The target is thioredoxin from Bacteria candidate phyla.

Target sequence: MSVLHIESTEQFKTQVLESDTLSVIDFRAEWCGPCRMLGPIMEELAVDNAGKAVQIVKINVDEQPALAGSFGVSSIPAVFFVKGGKVVDAMVGAMPKNMFQAKIDQHAGAAEQKAAA

Starting binder sequence: SNDDKEIKRLSEEFYDKEEILLKQGKDEEAIKLAKDFRKDLKKKFKNPIAEIYGYWALTYVYLHTGNKEKAEKYLDKLLQ

Here is the predicted structure of the unmutated complex.
């Protein structure tokens, strides 16, 4: 499964805010050196979580300043976890893949099923 | 401009306060702070940058408190 690249605010609303899937949102820019380390990690996460209710989302802060401001992004790379239109978690800085996977496992589907059970 | 720098500084203080309130689960207080912040910026600064920061503040708080409809509303305001 490929990474979703946000090209408009309307796309963000329909594919992220209105989605029931967990969105792992990577805020980045071309001038951000450490962001290059996360690129391969996010691609691996997309592959490893294919078929789960999870999507990997990339947002370029220079192309989408309205979204960056709306998330309160003060430094990049910044990764936000969004579900049901709500920010449920965040990680700042380049982190190992297993830390992102742990957050995915925590928030993807399990919280909704726990509440229903 | 000097107004732009002051608006940015006030915005940084706002987000610092919001983070504390949201971590404490004080969602209604966080929402009130955002509404007051937008009102205060609009009153103090007559320029389009202040309006953008106000809409950012509202979108931020509604994203973090889970009000999808209002988050989308104020995100739309940023596109005007």
């Amino acid at each position: 499964m490929s990474v979703l690249h946000i090209e408009s605010t309307e796309q963000f609303k329909t594919q992220v805010l209105e989605s029931d899937t967990l969105s792992v949102i990577d805020f980045r820019a071309e001038w951000c050196g450490p962001c290059r380390m996360l690129g391969p990690i996010m691609e691996e996460l997309a592959v490893d979580n294919a078929g789960k209710a999870v999507q990997i989302v990339k947002i370029n802060v220079d192309e989408q300043p309205a979204l960056a401001g709306s998330f309160g992004v003060s430094s990049i790379p910044a990764v936000f976890f969004v579900k049901g239109g709500k920010v449920v978690d965040a990680m700042v800085g380049a982190m190992p893949k297993n830390m992102f996977q742990a957050k995915i496992d925590q928030h993807a589907g399990a919280a909704e099923q726990k509440a229903a059970a | 401009s000097n107004d732009d720098k002051e608006i940015k500084r006030l915005s940084e203080e706002f987000y610092d306060k919001e983070e504390i309130l949201l971590k404490q689960g004080k969602d209604e207080e966080a929402i009130k702070l955002a509404k007051d912040f937008r009102k205060d910026l609009k009153k103090k600064f007559k320029n389009p940058i202040a309006e953008i920061y106000g809409y950012w503040a509202l979108t931020y708080v509604y994203l973090h408190t889970g009000n999808k409809e209002k988050a989308e509303k104020y995100l739309d305001k940023l596109l005007q």

Nothing here was measured in an experiment; all structures and effects on binding are computational predictions.

The binder bearing Leu79→Phe was predicted to underperform the running best, at this point the starting design. Leu79, in the binder's fourth helix, had rested against target Thr9. The mutant could not be placed on the target with confidence, so the cause was uncertain, but a rigid aromatic ring may have fitted poorly beside that small polar residue.

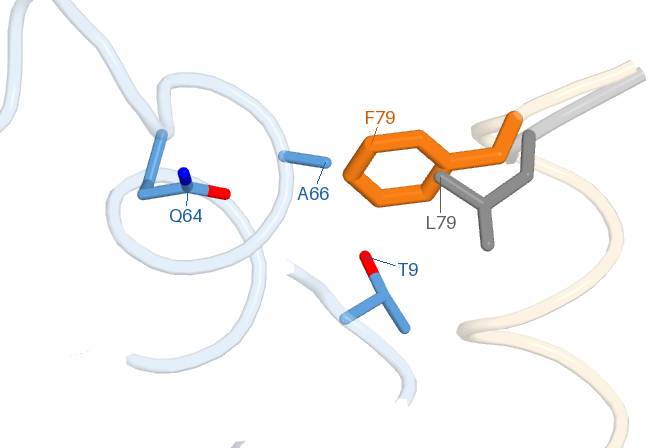
Leu79→Phe near target Thr9, Gln64 and Ala66, with the old side chain in gray, the new one in orange and target residues in blue. These views use one predicted model apiece and draw its polar contacts as dashes; the description keeps to bonds found in a majority of the models.

Relative to the running best, the Thr59→Arg/Leu75→Tyr/Leu79→Glu mutant sharply reduced predicted binding. Thr59, in the third helix, had touched target Ser70, while Leu75, in the fourth, had nestled among target Thr9, Phe12, Ala66 and Leu67. No reliable binding mode emerged. Crowding by arginine or tyrosine was plausible, although no single substitution could be blamed.

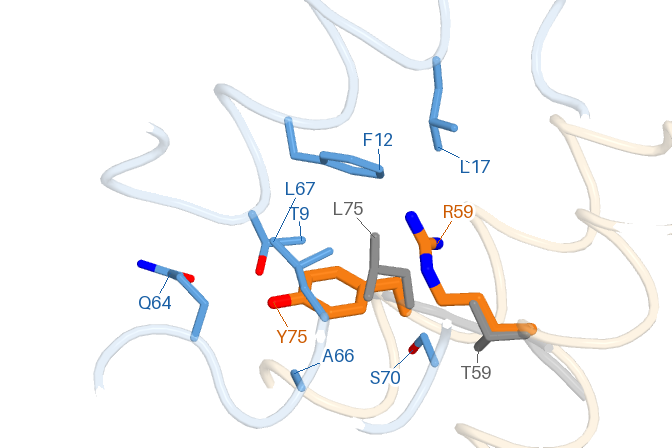
Leu75→Tyr and Thr59→Arg, overlaid on the earlier design's pose, near target Phe12, Ala66, Leu67 and Ser70.

With Lys68→Ile/Glu72→Asp/Leu78→Lys, predicted binding worsened. Along the fourth helix, Lys68 had met target Gly85, Glu72 had reached target Lys13, Leu17 and Glu18, and Leu78 had covered target Ala66. The mutant's placement was uncertain. Two side chains had been shortened and a nonpolar one given a charge, any of which could have cost contact.

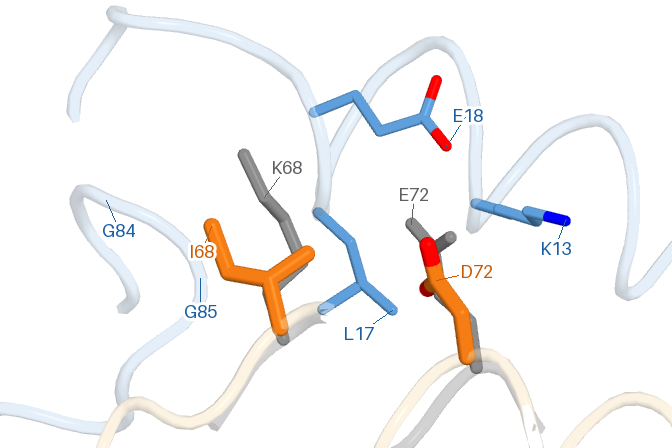
Glu72→Asp and Lys68→Ile near target Lys13, Leu17, Glu18 and Gly85.

When Leu63→Met was applied, the hold on the target was predicted to weaken greatly. Leu63, in the third helix, had pressed against target Ser70 and Phe71 and shared a backbone-to-backbone hydrogen bond with target Val87. Methionine is also hydrophobic, yet it gave no dependable model of the complex, suggesting that leucine's branched shape mattered here.

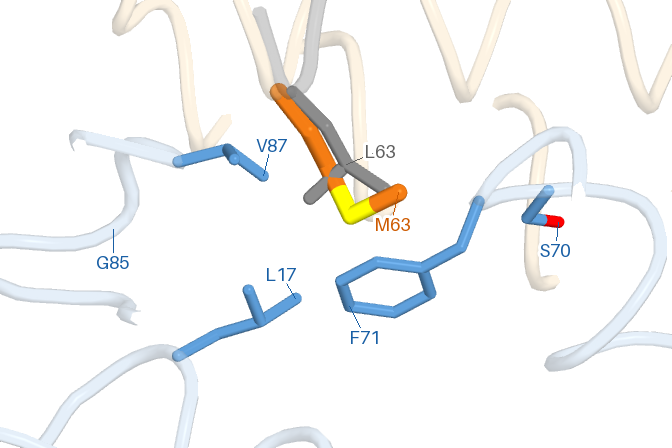
Leu63→Met near target Leu17, Ser70, Phe71 and Val87.

The binder bearing Glu18→Asn/Trp56→Glu outperformed the running best by a wide margin in the predictions. Binder position 18, in the first helix, made no lasting contact with the target before or after. In the third helix, Trp56 had lain against target Gly69 and hydrogen-bonded to the backbone of target Ala66; Glu56 kept only the Gly69 contact. A smaller, polar residue may have suited this spot better, but the contacts did not explain the gain, and the two substitutions were never separated. This mutant became the running best.

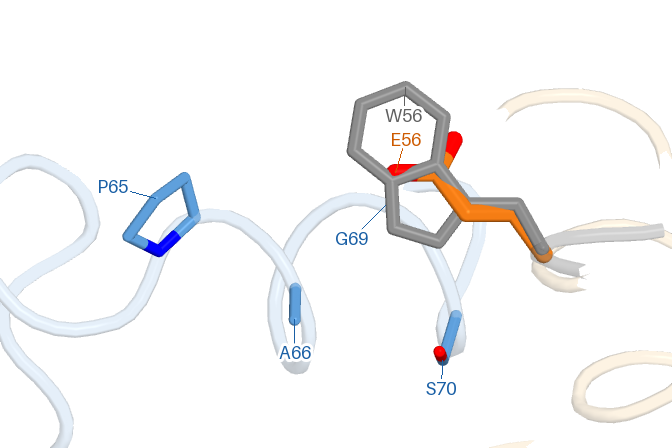
Trp56→Glu near target Pro65, Ala66, Gly69 and Ser70.

What Tyr15→Val did to predicted binding was improve it. Tyr15, in the first helix, had only grazed target Gly69, and valine likewise only brushed target Gly72. Elsewhere, binder Leu63 gained contact with target Leu17. Trimming a bulky ring at the rim may therefore have let the core of the interface settle more closely. The substitution was carried forward.

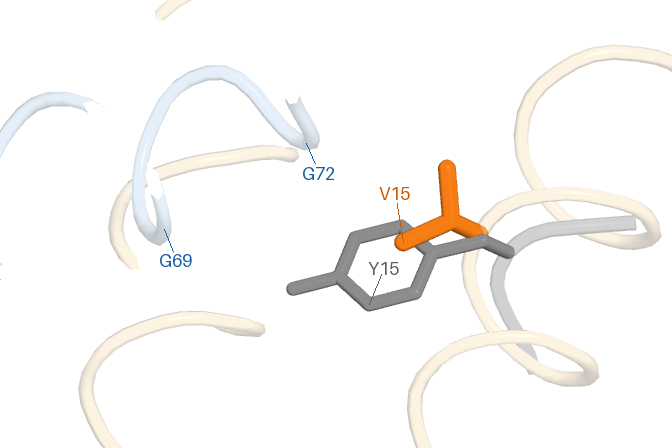
Tyr15→Val near target Gly69 and Gly72.

For Thr59→Trp, the prediction was that binding worsened severely. Threonine had sat directly against target Ser70, and its replacement left the complex without a trustworthy arrangement. Together with the earlier arginine mutant, this suggested little room for a large side chain at position 59.

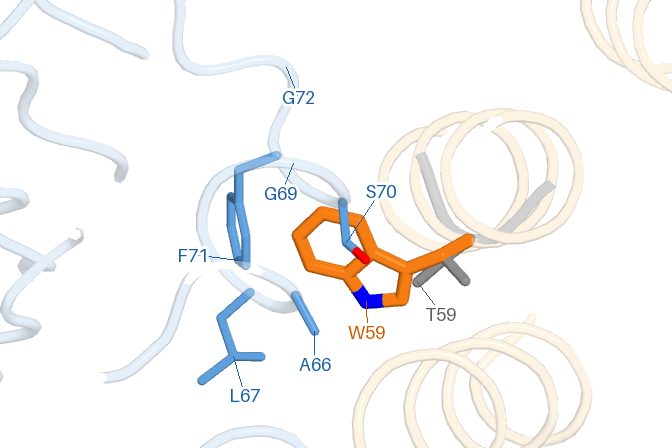
Thr59→Trp, overlaid on the earlier design's pose, near target Ala66, Gly69, Ser70 and Phe71.

Applying Glu56→Arg/Lys68→Tyr was expected to weaken binding greatly. Arg56 still touched target Gly69. Lys68 had by now been lying against target Leu17 and Glu18, whereas Tyr68 touched Glu18 and Gly85 and left Leu17. Binder Asp76 also moved away from the like-charged target Glu10, evidently without compensating. Reversing the charge at 56 or removing a positive charge beside target Glu18 could each have contributed.

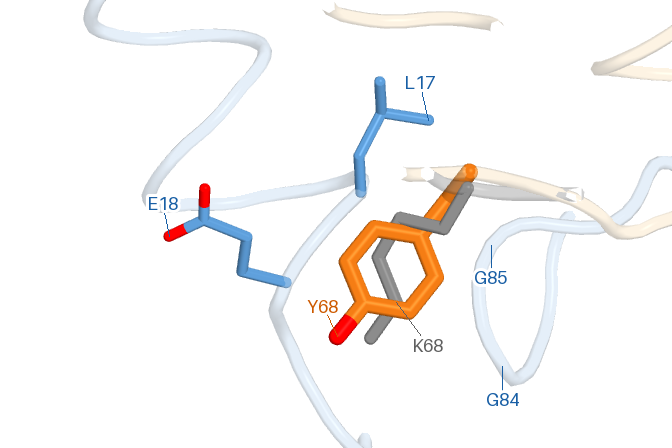
Lys68→Tyr near target Leu17, Glu18, Gly84 and Gly85.

The binder bearing Glu56→Tyr/Thr65→His/Gly66→Trp was predicted to fall far below the running best. Besides the Glu56 contact with target Gly69, the original residues had offered little: Thr65, ending the third helix, skimmed target Lys86, and Gly66, in the following loop, skimmed target Gly85 and Lys86. No convincing complex was obtained. The added rings may have crowded the interface, or the loop may have needed glycine's flexibility.

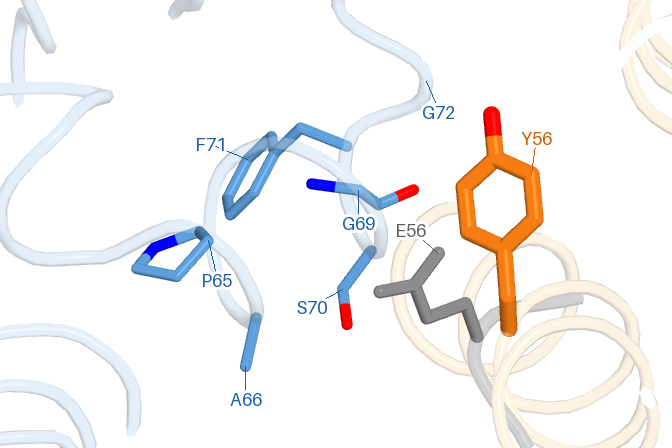
Glu56→Tyr, overlaid on the earlier design's pose, near target Pro65, Ala66, Gly69 and Ser70.

Compared with the running best, Tyr60→Leu/Lys68→Arg/Glu72→Lys reduced predicted binding. Arg68 hydrogen-bonded to the backbone of target Leu17 and Gly84, and Lys72 replaced a like-charge pairing with a salt bridge to target Glu18. However, Tyr60 in the third helix had spanned target Ser70, Phe71 and Gly72, whereas leucine reached only Phe71. Positions 63 and 72 also lost touch with target Leu17. The new polar bonds apparently did not make up for the lost packing.

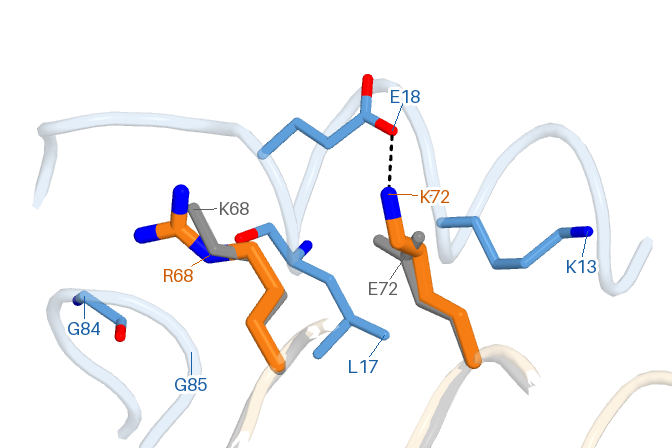
Lys68→Arg and Glu72→Lys near target Lys13, Leu17, Glu18 and Gly84.

In the case of Tyr60→Leu/Leu63→Ile/Glu72→Asp, predicted binding worsened dramatically. The original three residues had together covered target Lys13, Leu17, Glu18 and Ser70 through Gly72, and the mutant found no well-defined position. Isoleucine branches closer to the backbone than leucine and may have fitted differently at 63, but the smaller residues at 60 and 72 were also suspects.

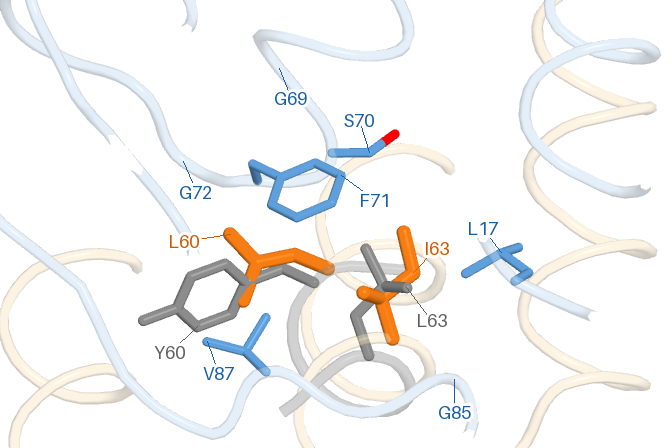
Leu63→Ile and Tyr60→Leu near target Leu17, Ser70, Phe71, Gly72 and Val87.

When Pro48→Lys/Thr59→Ala/Leu79→Asn was applied, binding was predicted to strengthen. Position 48, in the third helix, had no persistent target contact in either form. Ala59 still met target Ser70, and Asn79 still met target Thr9, while binder Glu72 stopped packing against target Glu18 and binder Leu75 left Thr9. Alanine favors helices and takes little room, and asparagine is a reasonable neighbor for threonine, but the credit could not be divided. All three were kept in the new running best.

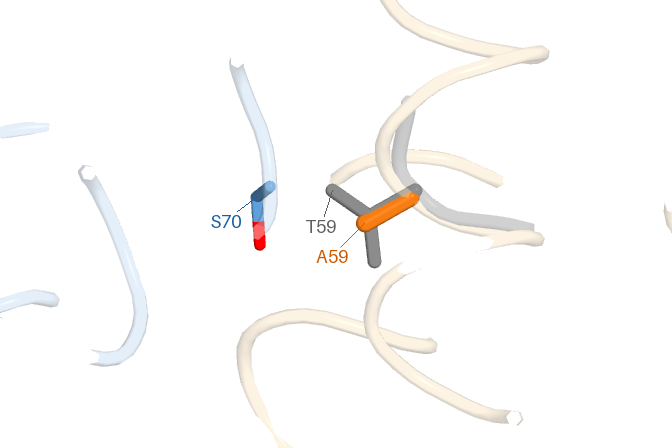
Thr59→Ala beside target Ser70.

The binder bearing Glu56→Phe/Lys68→Leu badly underperformed the running best in the predictions. Phe56 added target Ala66 to its Gly69 contact, while Leu68 retained target Leu17 but lost Glu18. Binder Glu72 shifted from target Leu17 toward Glu18, Tyr60 lost a backbone hydrogen bond with target Ser70, and Leu78 left target Ala66. The added hydrophobicity seemed to come at the expense of the surrounding fit.

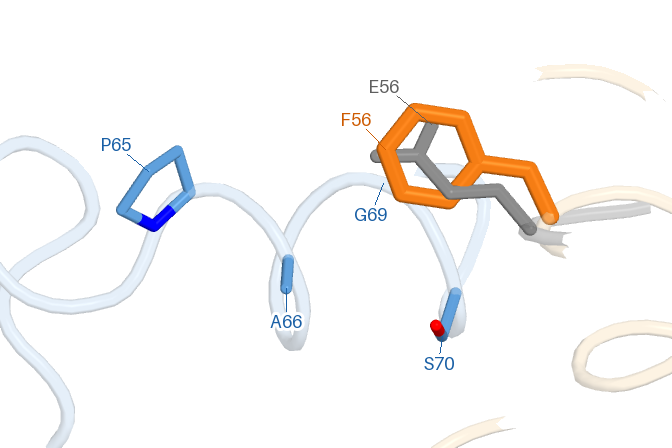
Glu56→Phe near target Pro65, Ala66, Gly69 and Ser70.

The effect of Glu72→Arg on predicted binding was to reduce it. Glutamate had lain against target Lys13 and Leu17, close to the like-charged Glu18; arginine touched only Lys13. Binder Leu63 lost target Leu17, Leu75 lost target Leu67, and Lys68 swapped target Glu18 for Gly85. Removing an apparent repulsion thus did not help, perhaps because it disturbed nearby packing and set a positive charge beside Lys13.

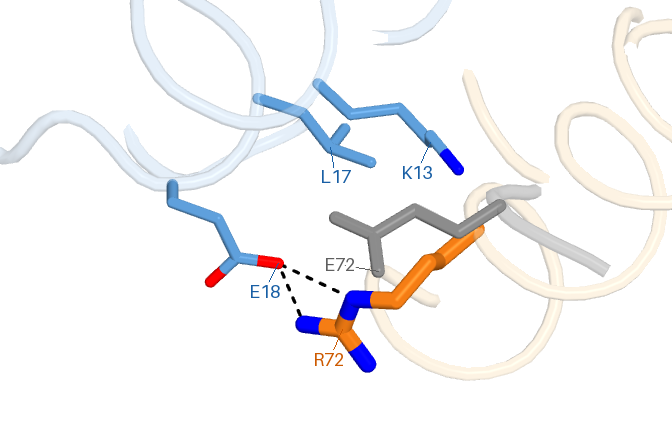
Glu72→Arg near target Lys13, Leu17 and Glu18.

With Leu63→Phe/Glu72→Gln/Asp76→Asn, modelled binding worsened steeply. Leu63 had fitted among target Leu17, Ser70 and Phe71, and both acidic residues had flanked target Lys13, with Asp76 forming a salt bridge to it. The mutant could not be positioned reliably. The larger ring, the loss of negative charge, or both may have been responsible.

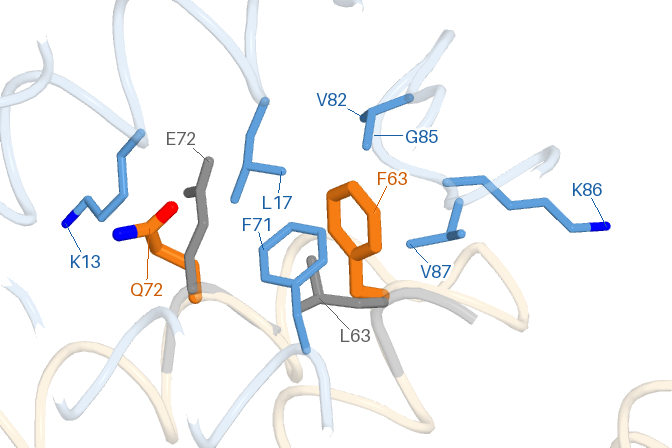
Leu63→Phe and Glu72→Gln, overlaid on the earlier design's pose, near target Lys13, Leu17, Phe71 and Val87.

Once Leu75→Val was applied, binding was expected to weaken substantially. Leucine had touched target Phe12 and Leu67, but the shorter valine reached only Phe12. Binder Ala59 lost target Ser70, Tyr60 lost its backbone hydrogen bond there, and Leu63 lost target Leu17. New contacts from binder Glu56 to target Ala66, His64 to Phe71 and Lys68 to Gly85 did not compensate. Leucine's reach appeared to help seat both helices.

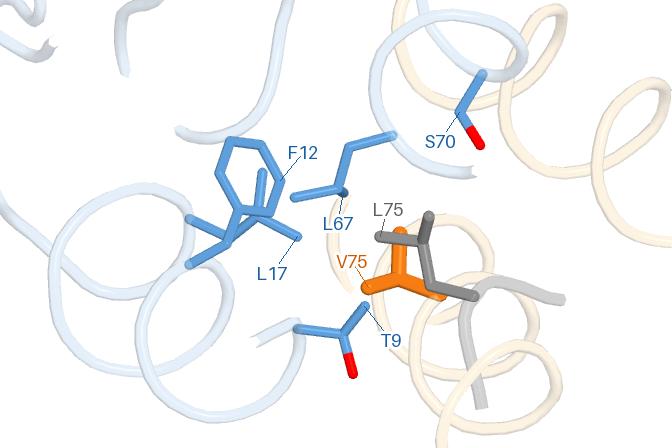
Leu75→Val near target Thr9, Phe12, Leu17, Leu67 and Ser70.

The best design overall carried Tyr15→Val/Glu18→Asn/Pro48→Lys/Trp56→Glu/Thr59→Ala/Leu79→Asn. It was predicted to bind far better than the starting design, with a confidently modelled interface.

Final binder sequence: SNDDKEIKRLSEEFVDKNEILLKQGKDEEAIKLAKDFRKDLKKKFKNKIAEIYGYEALAYVYLHTGNKEKAEKYLDKLNQ

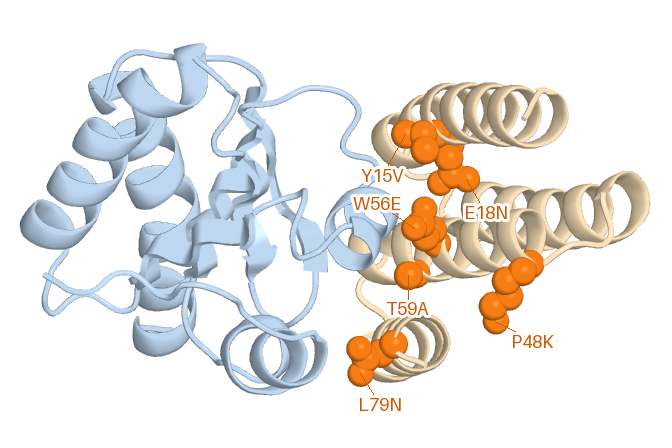
The whole final complex, with the target in pale blue, the binder in pale orange and side chains that differ from the start as orange spheres.

The predictions favored a binder whose third and fourth helices presented two well-fitted leucines: Leu63 against target Leu17, Ser70 and Phe71, with a backbone hydrogen bond to Val87, and Leu75 against target Phe12 and Leu67. Even conservative replacements at either position were costly. Around them, Tyr60 provided a broad ring over target Ser70 through Gly72, His64 met target Val87, and Leu78 covered target Ala66.

The favored polar residues were Lys68 beside target Leu17 and Glu18, and acidic Glu72 and Asp76 around target Lys13. The predictions also preferred small Ala59 against target Ser70, Glu56 beside target Gly69 and Asn79 beside target Thr9. Apart from position 72, these preferences came from combined substitutions and were less certain. A compact valine was favored over tyrosine at peripheral position 15. The predictions argued against bulk at 59, aromatic rings at 56 or 79, a positive charge at 72, and trading established packing, especially against target Leu17, for new hydrogen bonds or salt bridges.